Designing a minibinder against a Bacillota phosphatase

A phenylalanine sits on a beta strand of 2,3-diketo-5-methylthio-1-phosphopentane phosphatase from Bacillota, with an isoleucine just before it and two aspartates shortly after. This protein is our target, and the binder is a 94-residue miniprotein. Every structure here is a computed model of the pair, and every outcome a prediction rather than a measurement.

The target sequence, possibly a single domain: MARRLKASGSRVIYFGDGSSDVYGASFADWVFAKSTLARFLEQNRSPYFPFTGFADALDVLRQNLDRFRDGTMQPRSTLRPHPRCRF

The starting binder: MKKKVYFAFKGNELVGAIEADSKEEIKEKFSEQGIDVDEDEYDEESGDFNAISEAEIGNLKIVISPSIFAPDSKKEKIKEFKEFVLEILKVLNS

Each round mutates the parent sequence, the best binder so far. Residues belong to the binder unless marked as the target's.

Q: The starting binder has no reliable placement on the target. What do F81Y and V91I, in its second helix, do?

A: The pair outperforms the start in silico and becomes the parent sequence. I91 nestles against target L58, L61, R62 and L65, while Y81 only grazes target F54. Isoleucine's extra carbon may fill out that largely hydrophobic surface, though neither mutation is tested alone.

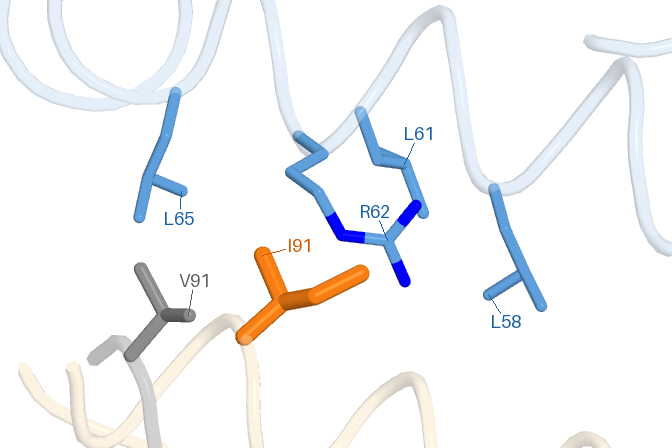
V91I, with the old side chain gray, the new one orange, and target L58, L61, R62 and L65 blue. Dashes in these pictures mark polar contacts in a single prediction; a bond that most other predictions lack is treated as absent in the text.

Q: Loop residue S46 has no lasting contact, I64 on strand four rests on target F15, and terminal S94 brushes target L65 and R69. What about S46T, I64V and S94Q?

A: The predicted effect is negative. The binder can no longer be placed reliably, so contacts cannot tell us why.

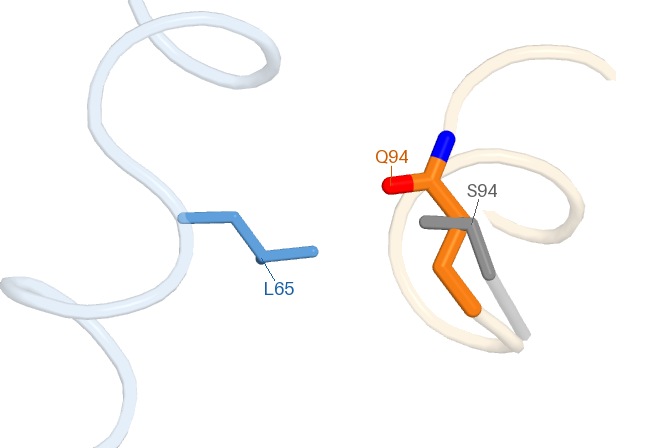
S94Q beside target L65.

Q: E54 on strand three is unengaged, I62 on strand four touches target I13 and F15, and the backbone of helical L92 hydrogen-bonds to target R69. How do E54R, I62V and L92Y fare?

A: They underperform in silico. No dependable complex emerges, and the cause remains open.

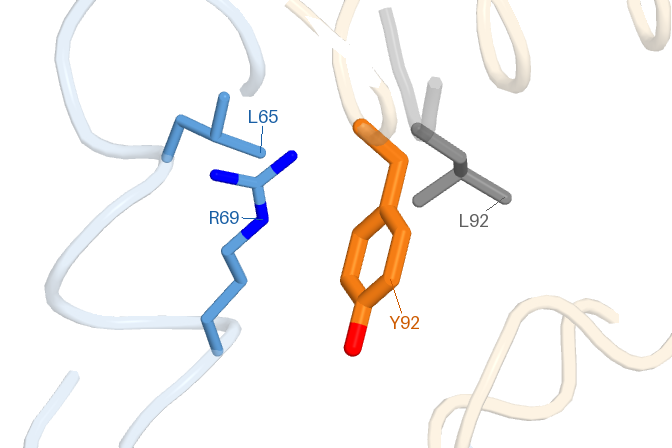
L92Y with target L65 and R69.

Q: Loop residue N59 hydrogen-bonds to target R11 and R69, L60 on strand four touches target R11, I13, F68 and R69, and helical F84 meets target F15, F54 and L58. What follows from N59K, L60D and F84D?

A: The predicted effect is negative, with no trustworthy placement. Putting charges on two hydrophobic patches is a plausible cause.

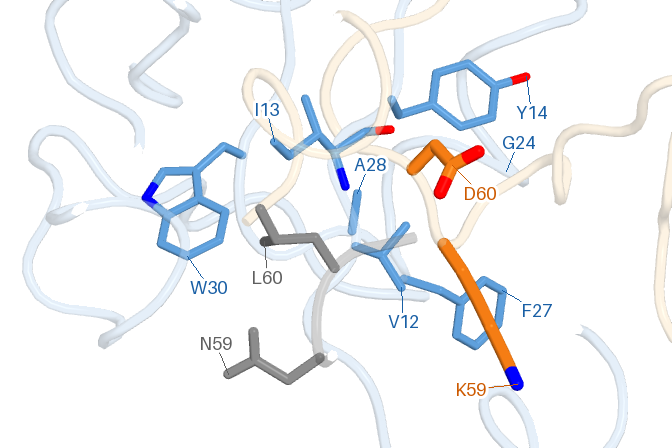
L60D and N59K overlaid on the parent's pose, near target V12, I13, Y14 and W30.

Q: P66, on strand four, makes no lasting target contact. What does P66L do?

A: It outperforms the parent sequence in silico and is kept. L66 lies against target F15, G16, D17 and F51, taking over the first three from I68. The backbones of S67 and S94 gain hydrogen bonds to target D17 and R69, respectively. Leucine probably offers both longer reach and a less constrained backbone.

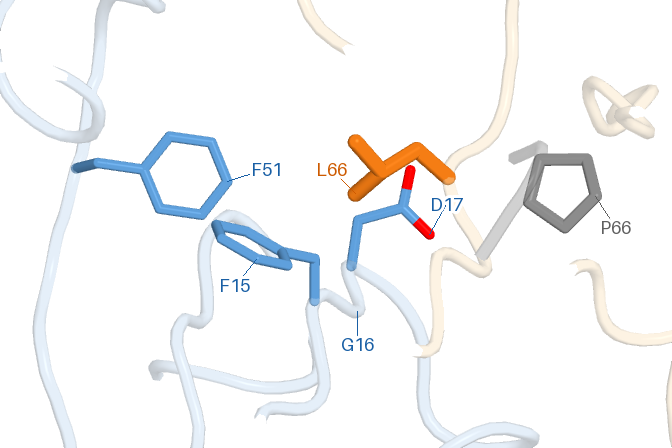
P66L among target F15, G16, D17 and F51.

Q: N59 pairs backbones with target R11, and also touches target R69 and hydrogen-bonds to its backbone. How does N59L compare?

A: It underperforms in silico. The backbone pairing survives, but both L59 and L60 lack contact with target R69. Leucine's side chain cannot hydrogen-bond, which may loosen this corner.

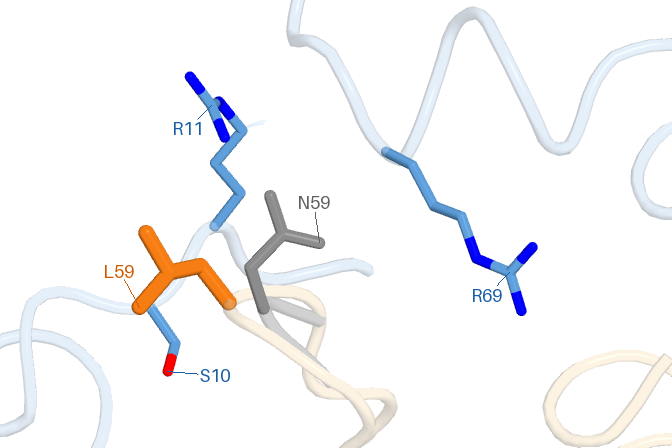
N59L with target S10, R11 and R69.

Q: N50 on strand three has no steady partner, I62 touches target F15, and the S94 backbone bonds to target R69. What comes of N50R, I62V and S94Q?

A: The predicted effect is strongly positive, and all three carry forward. R50 forms salt bridges with target D17 and D21 and a hydrogen bond to target S20, while V62 and Q94 preserve the old contacts. A positive charge reaching an acidic patch is the likeliest explanation, although N50R is not isolated.

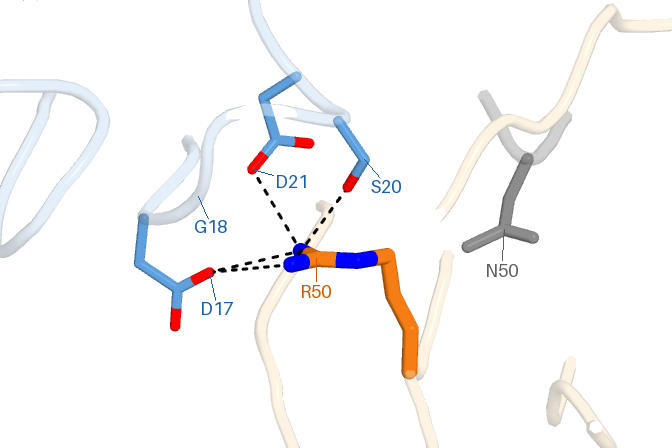
N50R by target D17, S20 and D21, with the old binder overlaid on the new pose.

Q: S65, on strand four, touches target Y14, pairs backbones with target F15 and hydrogen-bonds to target D21. What happens with S65N?

A: It underperforms badly in silico. N65 keeps both bonds but leans on target D21 instead of Y14, and R50 loses its bond to target S20. The larger side chain may crowd this polar cluster.

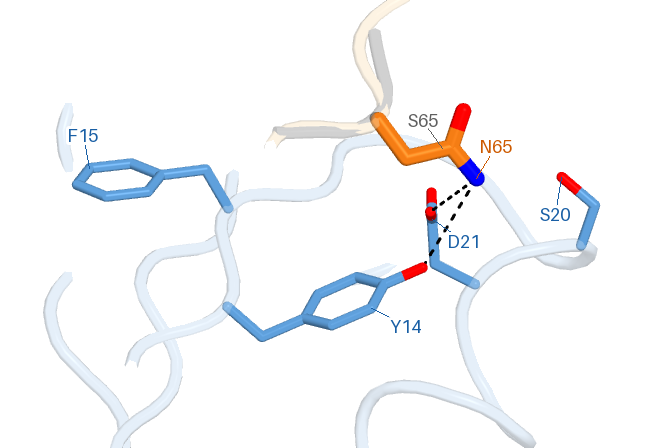
S65N with target Y14, F15, S20 and D21.

Q: Loop residue E39 is unengaged, N59 bonds to target R11 and R69, and L60 touches target R11, F68 and R69. What about E39W, N59M and L60E?

A: The predicted effect is strongly negative. The binder shifts, and none of the new residues holds a target contact. Glutamate probably suits the hydrophobic site at position 60 poorly, though the other mutations may contribute.

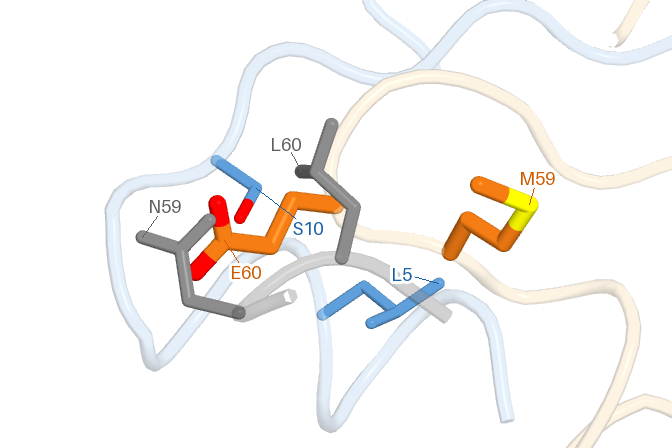
L60E and N59M near target L5 and S10, with the old binder overlaid on the new pose.

Q: E54 now touches target M1, L60 meets target R11, F68 and R69, and K61 rests on target L5 while pairing with the target strand. How do E54P, L60I and K61R fare?

A: They underperform by a wide margin in silico. The contacts with target M1 and L5 disappear, I60 trades target R11 for I13, and R61 retains the pairing. Proline may distort strand three, but the effects cannot be separated.

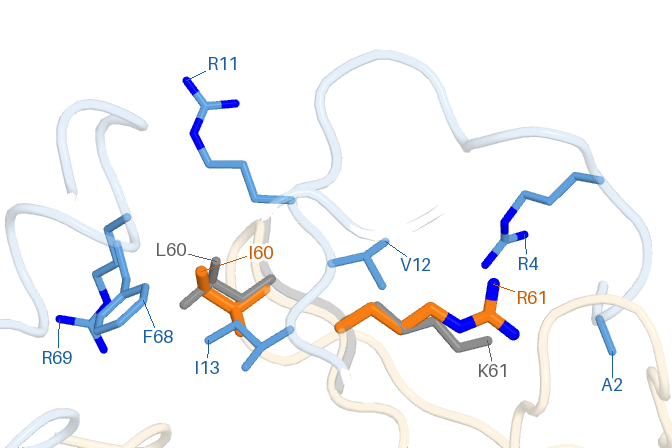
K61R and L60I with target R11, I13, F68 and R69.

Q: L66 now lies against target G16, D17 and F54. What does L66Q do?

A: The predicted effect is large and negative. Q66 has no steady contact, and R50 loses its links to target D17, S20 and D21. Leucine's nonpolar packing apparently helps position the neighboring salt bridges.

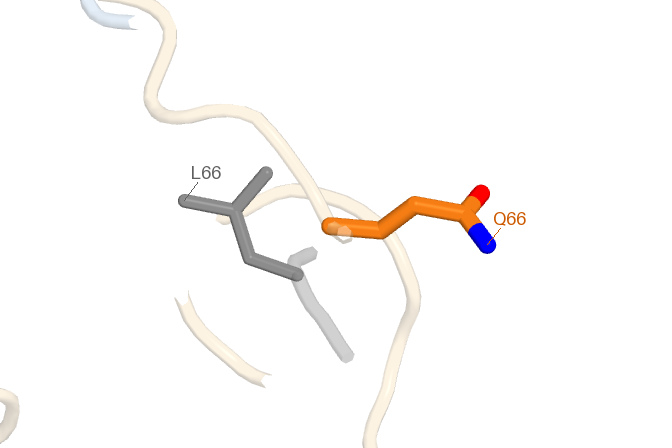
L66Q, with the old binder overlaid on the new pose and no target residue near enough to draw.

Q: E39 has no steady partner, R50 engages target D17, S20 and D21, and E56 on strand three hydrogen-bonds to target S10. What follows from E39A, R50G and E56D?

A: The variant greatly underperforms in silico. D56 keeps its bond and A39 stays unengaged, but G50 holds nothing, pointing to the lost arginine as the probable cause.

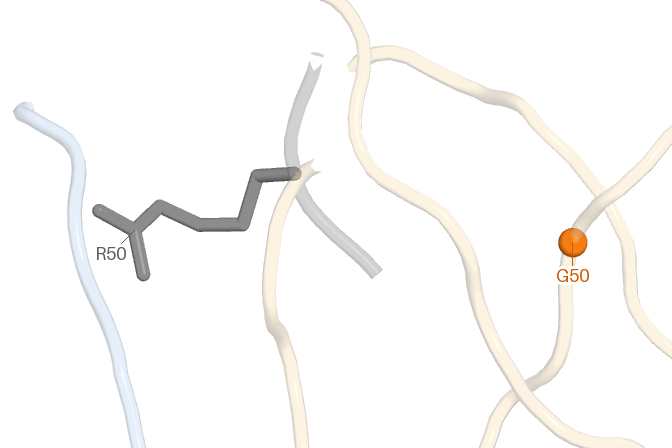
R50G, with the old binder overlaid on the new pose and no target residue within drawing range.

Q: Loop residue E44 is unengaged, E54 touches target M1, and helical I88 sits against target F15 and L61. What about E44S, E54Q and I88Q?

A: The predicted effect is strongly negative, and the binder's placement becomes uncertain. A polar amide at hydrophobic position 88 is the main suspect.

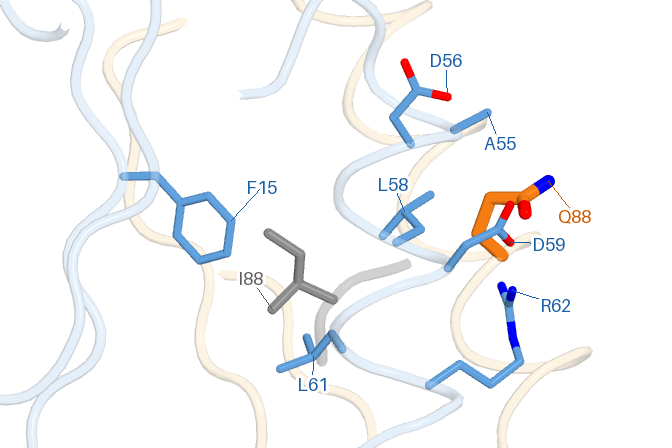
I88Q overlaid on the parent's pose, near target F15, L58, L61 and R62.

Q: Loop residue E45 has no lasting contact, R50 bridges target D17 and D21, and F84 covers target F15, F54, A57 and L58. How do E45L, R50E and F84E compare?

A: They underperform heavily in silico. L45 and E50 hold no contacts, and E84 retains only target F54. Repulsion from the aspartates and lost aromatic packing could both contribute.

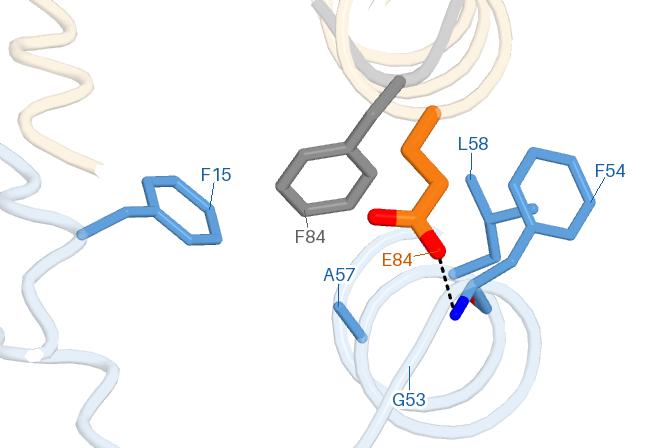
F84E with target F15, F54, A57 and L58.

Q: I88 touches target F15 and L61. What happens with I88Y alone?

A: The predicted effect is sharply negative. The binder moves, Y88 merely skims target L58 and L61, and F84 loses target A57. The ring seems too bulky for this space.

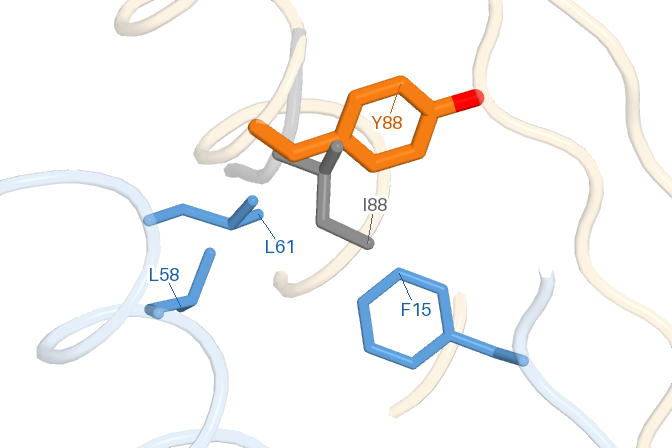
I88Y beside target F15, L58 and L61.

Q: E56 bonds to target S10, helical E80 grazes target F54, and F84 covers target F15, F54, A57 and L58. What comes of E56H, E80L and F84M?

A: They greatly underperform in silico, leaving no dependable complex. Flexible methionine may be a poor substitute for a flat ring, but any of the three could be responsible.

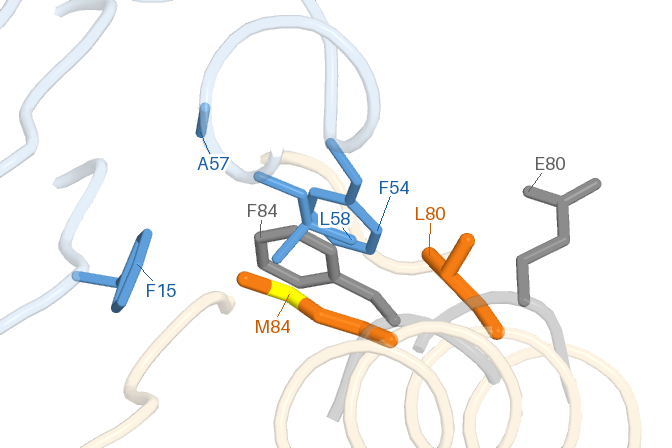
F84M and E80L with target F15, F54, A57 and L58.

Q: E39 is unengaged, L60 touches target R11, F68 and R69, and I64 rests on target F15. What about E39Q, L60F and I64V?

A: The predicted effect is positive, making this the parent sequence. F60 adds target I13 to leucine's contacts, V64 keeps target F15, and Q39 stays free. L92 also reaches target I13 and E87 forms a salt bridge with target R62, while E56 and N59 each lose a hydrogen bond. Broader packing by the ring plausibly outweighs those losses.

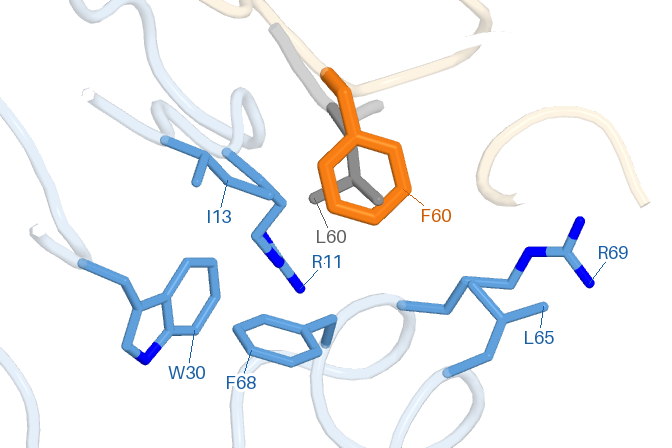
L60F among target R11, I13, F68 and R69.

Q: S53 on strand three and helical E83 lack steady partners, while S65 engages target Y14, F15 and D21. How do S53A, S65N and E83D fare?

A: They underperform in silico. A53 and D83 remain unengaged, N65 again gives up target Y14, and L66 loses target F54. This fits the earlier suggestion of crowding at position 65.

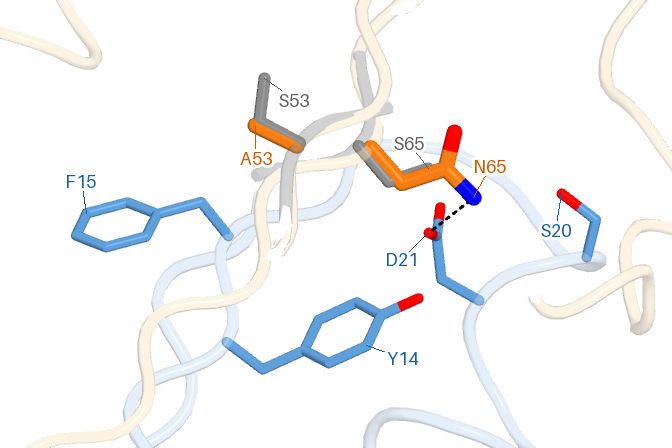
S65N and S53A with target Y14, F15, S20 and D21.

Q: F60 touches target R11, I13, F68 and R69, and F84 covers target F15, F54, A57 and L58. What do F60L and F84L do?

A: The predicted effect is strongly negative. The binder shifts, L60 keeps only target F68 and R69, and L84 only target F54 and L58. Earlier parents tolerated L60, so position 84 may account for much of the loss.

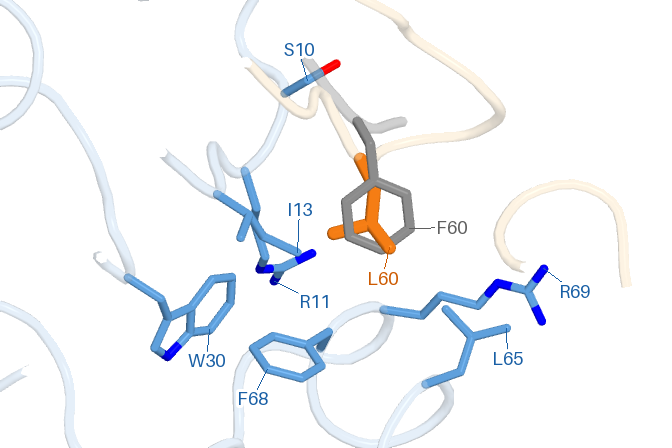
F60L with target R11, I13, F68 and R69.

The best design comes from round 17 and far outperforms the start in silico, with a confidently modeled interface. It carries E39Q, N50R, L60F, I62V, I64V, P66L, F81Y, V91I and S94Q.

Its sequence: MKKKVYFAFKGNELVGAIEADSKEEIKEKFSEQGIDVDQDEYDEESGDFRAISEAEIGNFKVVVSLSIFAPDSKKEKIKEYKEFVLEILKILNQ

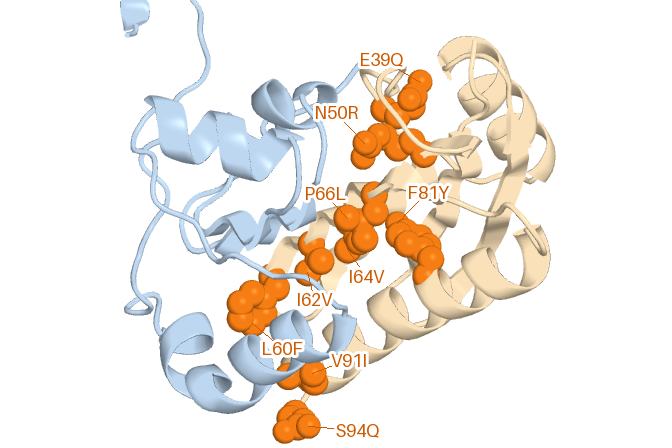
The final complex, with the target pale blue, the binder pale orange, and side chains that differ from the start as orange spheres.

The predictions favor a binder that extends the target's sheet, pairing the backbones of residues 59, 61, 63 and 65 with target R11, I13 and F15. Hydrophobic side chains surround that seam: valines at 62 and 64 against target F15, phenylalanine at 60 by target I13 and F68, and leucine at 66. From the helix, F84, I88 and I91 cover the surface formed by target F15, F54, L58 and L61. At the polar edges, the models prefer arginine at 50 facing target D17 and D21, a small serine at 65, and asparagine at 59.

Single mutations argue against leucine at 59, asparagine at 65, glutamine at 66 and tyrosine at 88. Combined mutations suggest, less directly, avoiding acids at 60 or 84, a polar residue at 88, and the loss of either the arginine at 50 or the ring at 84.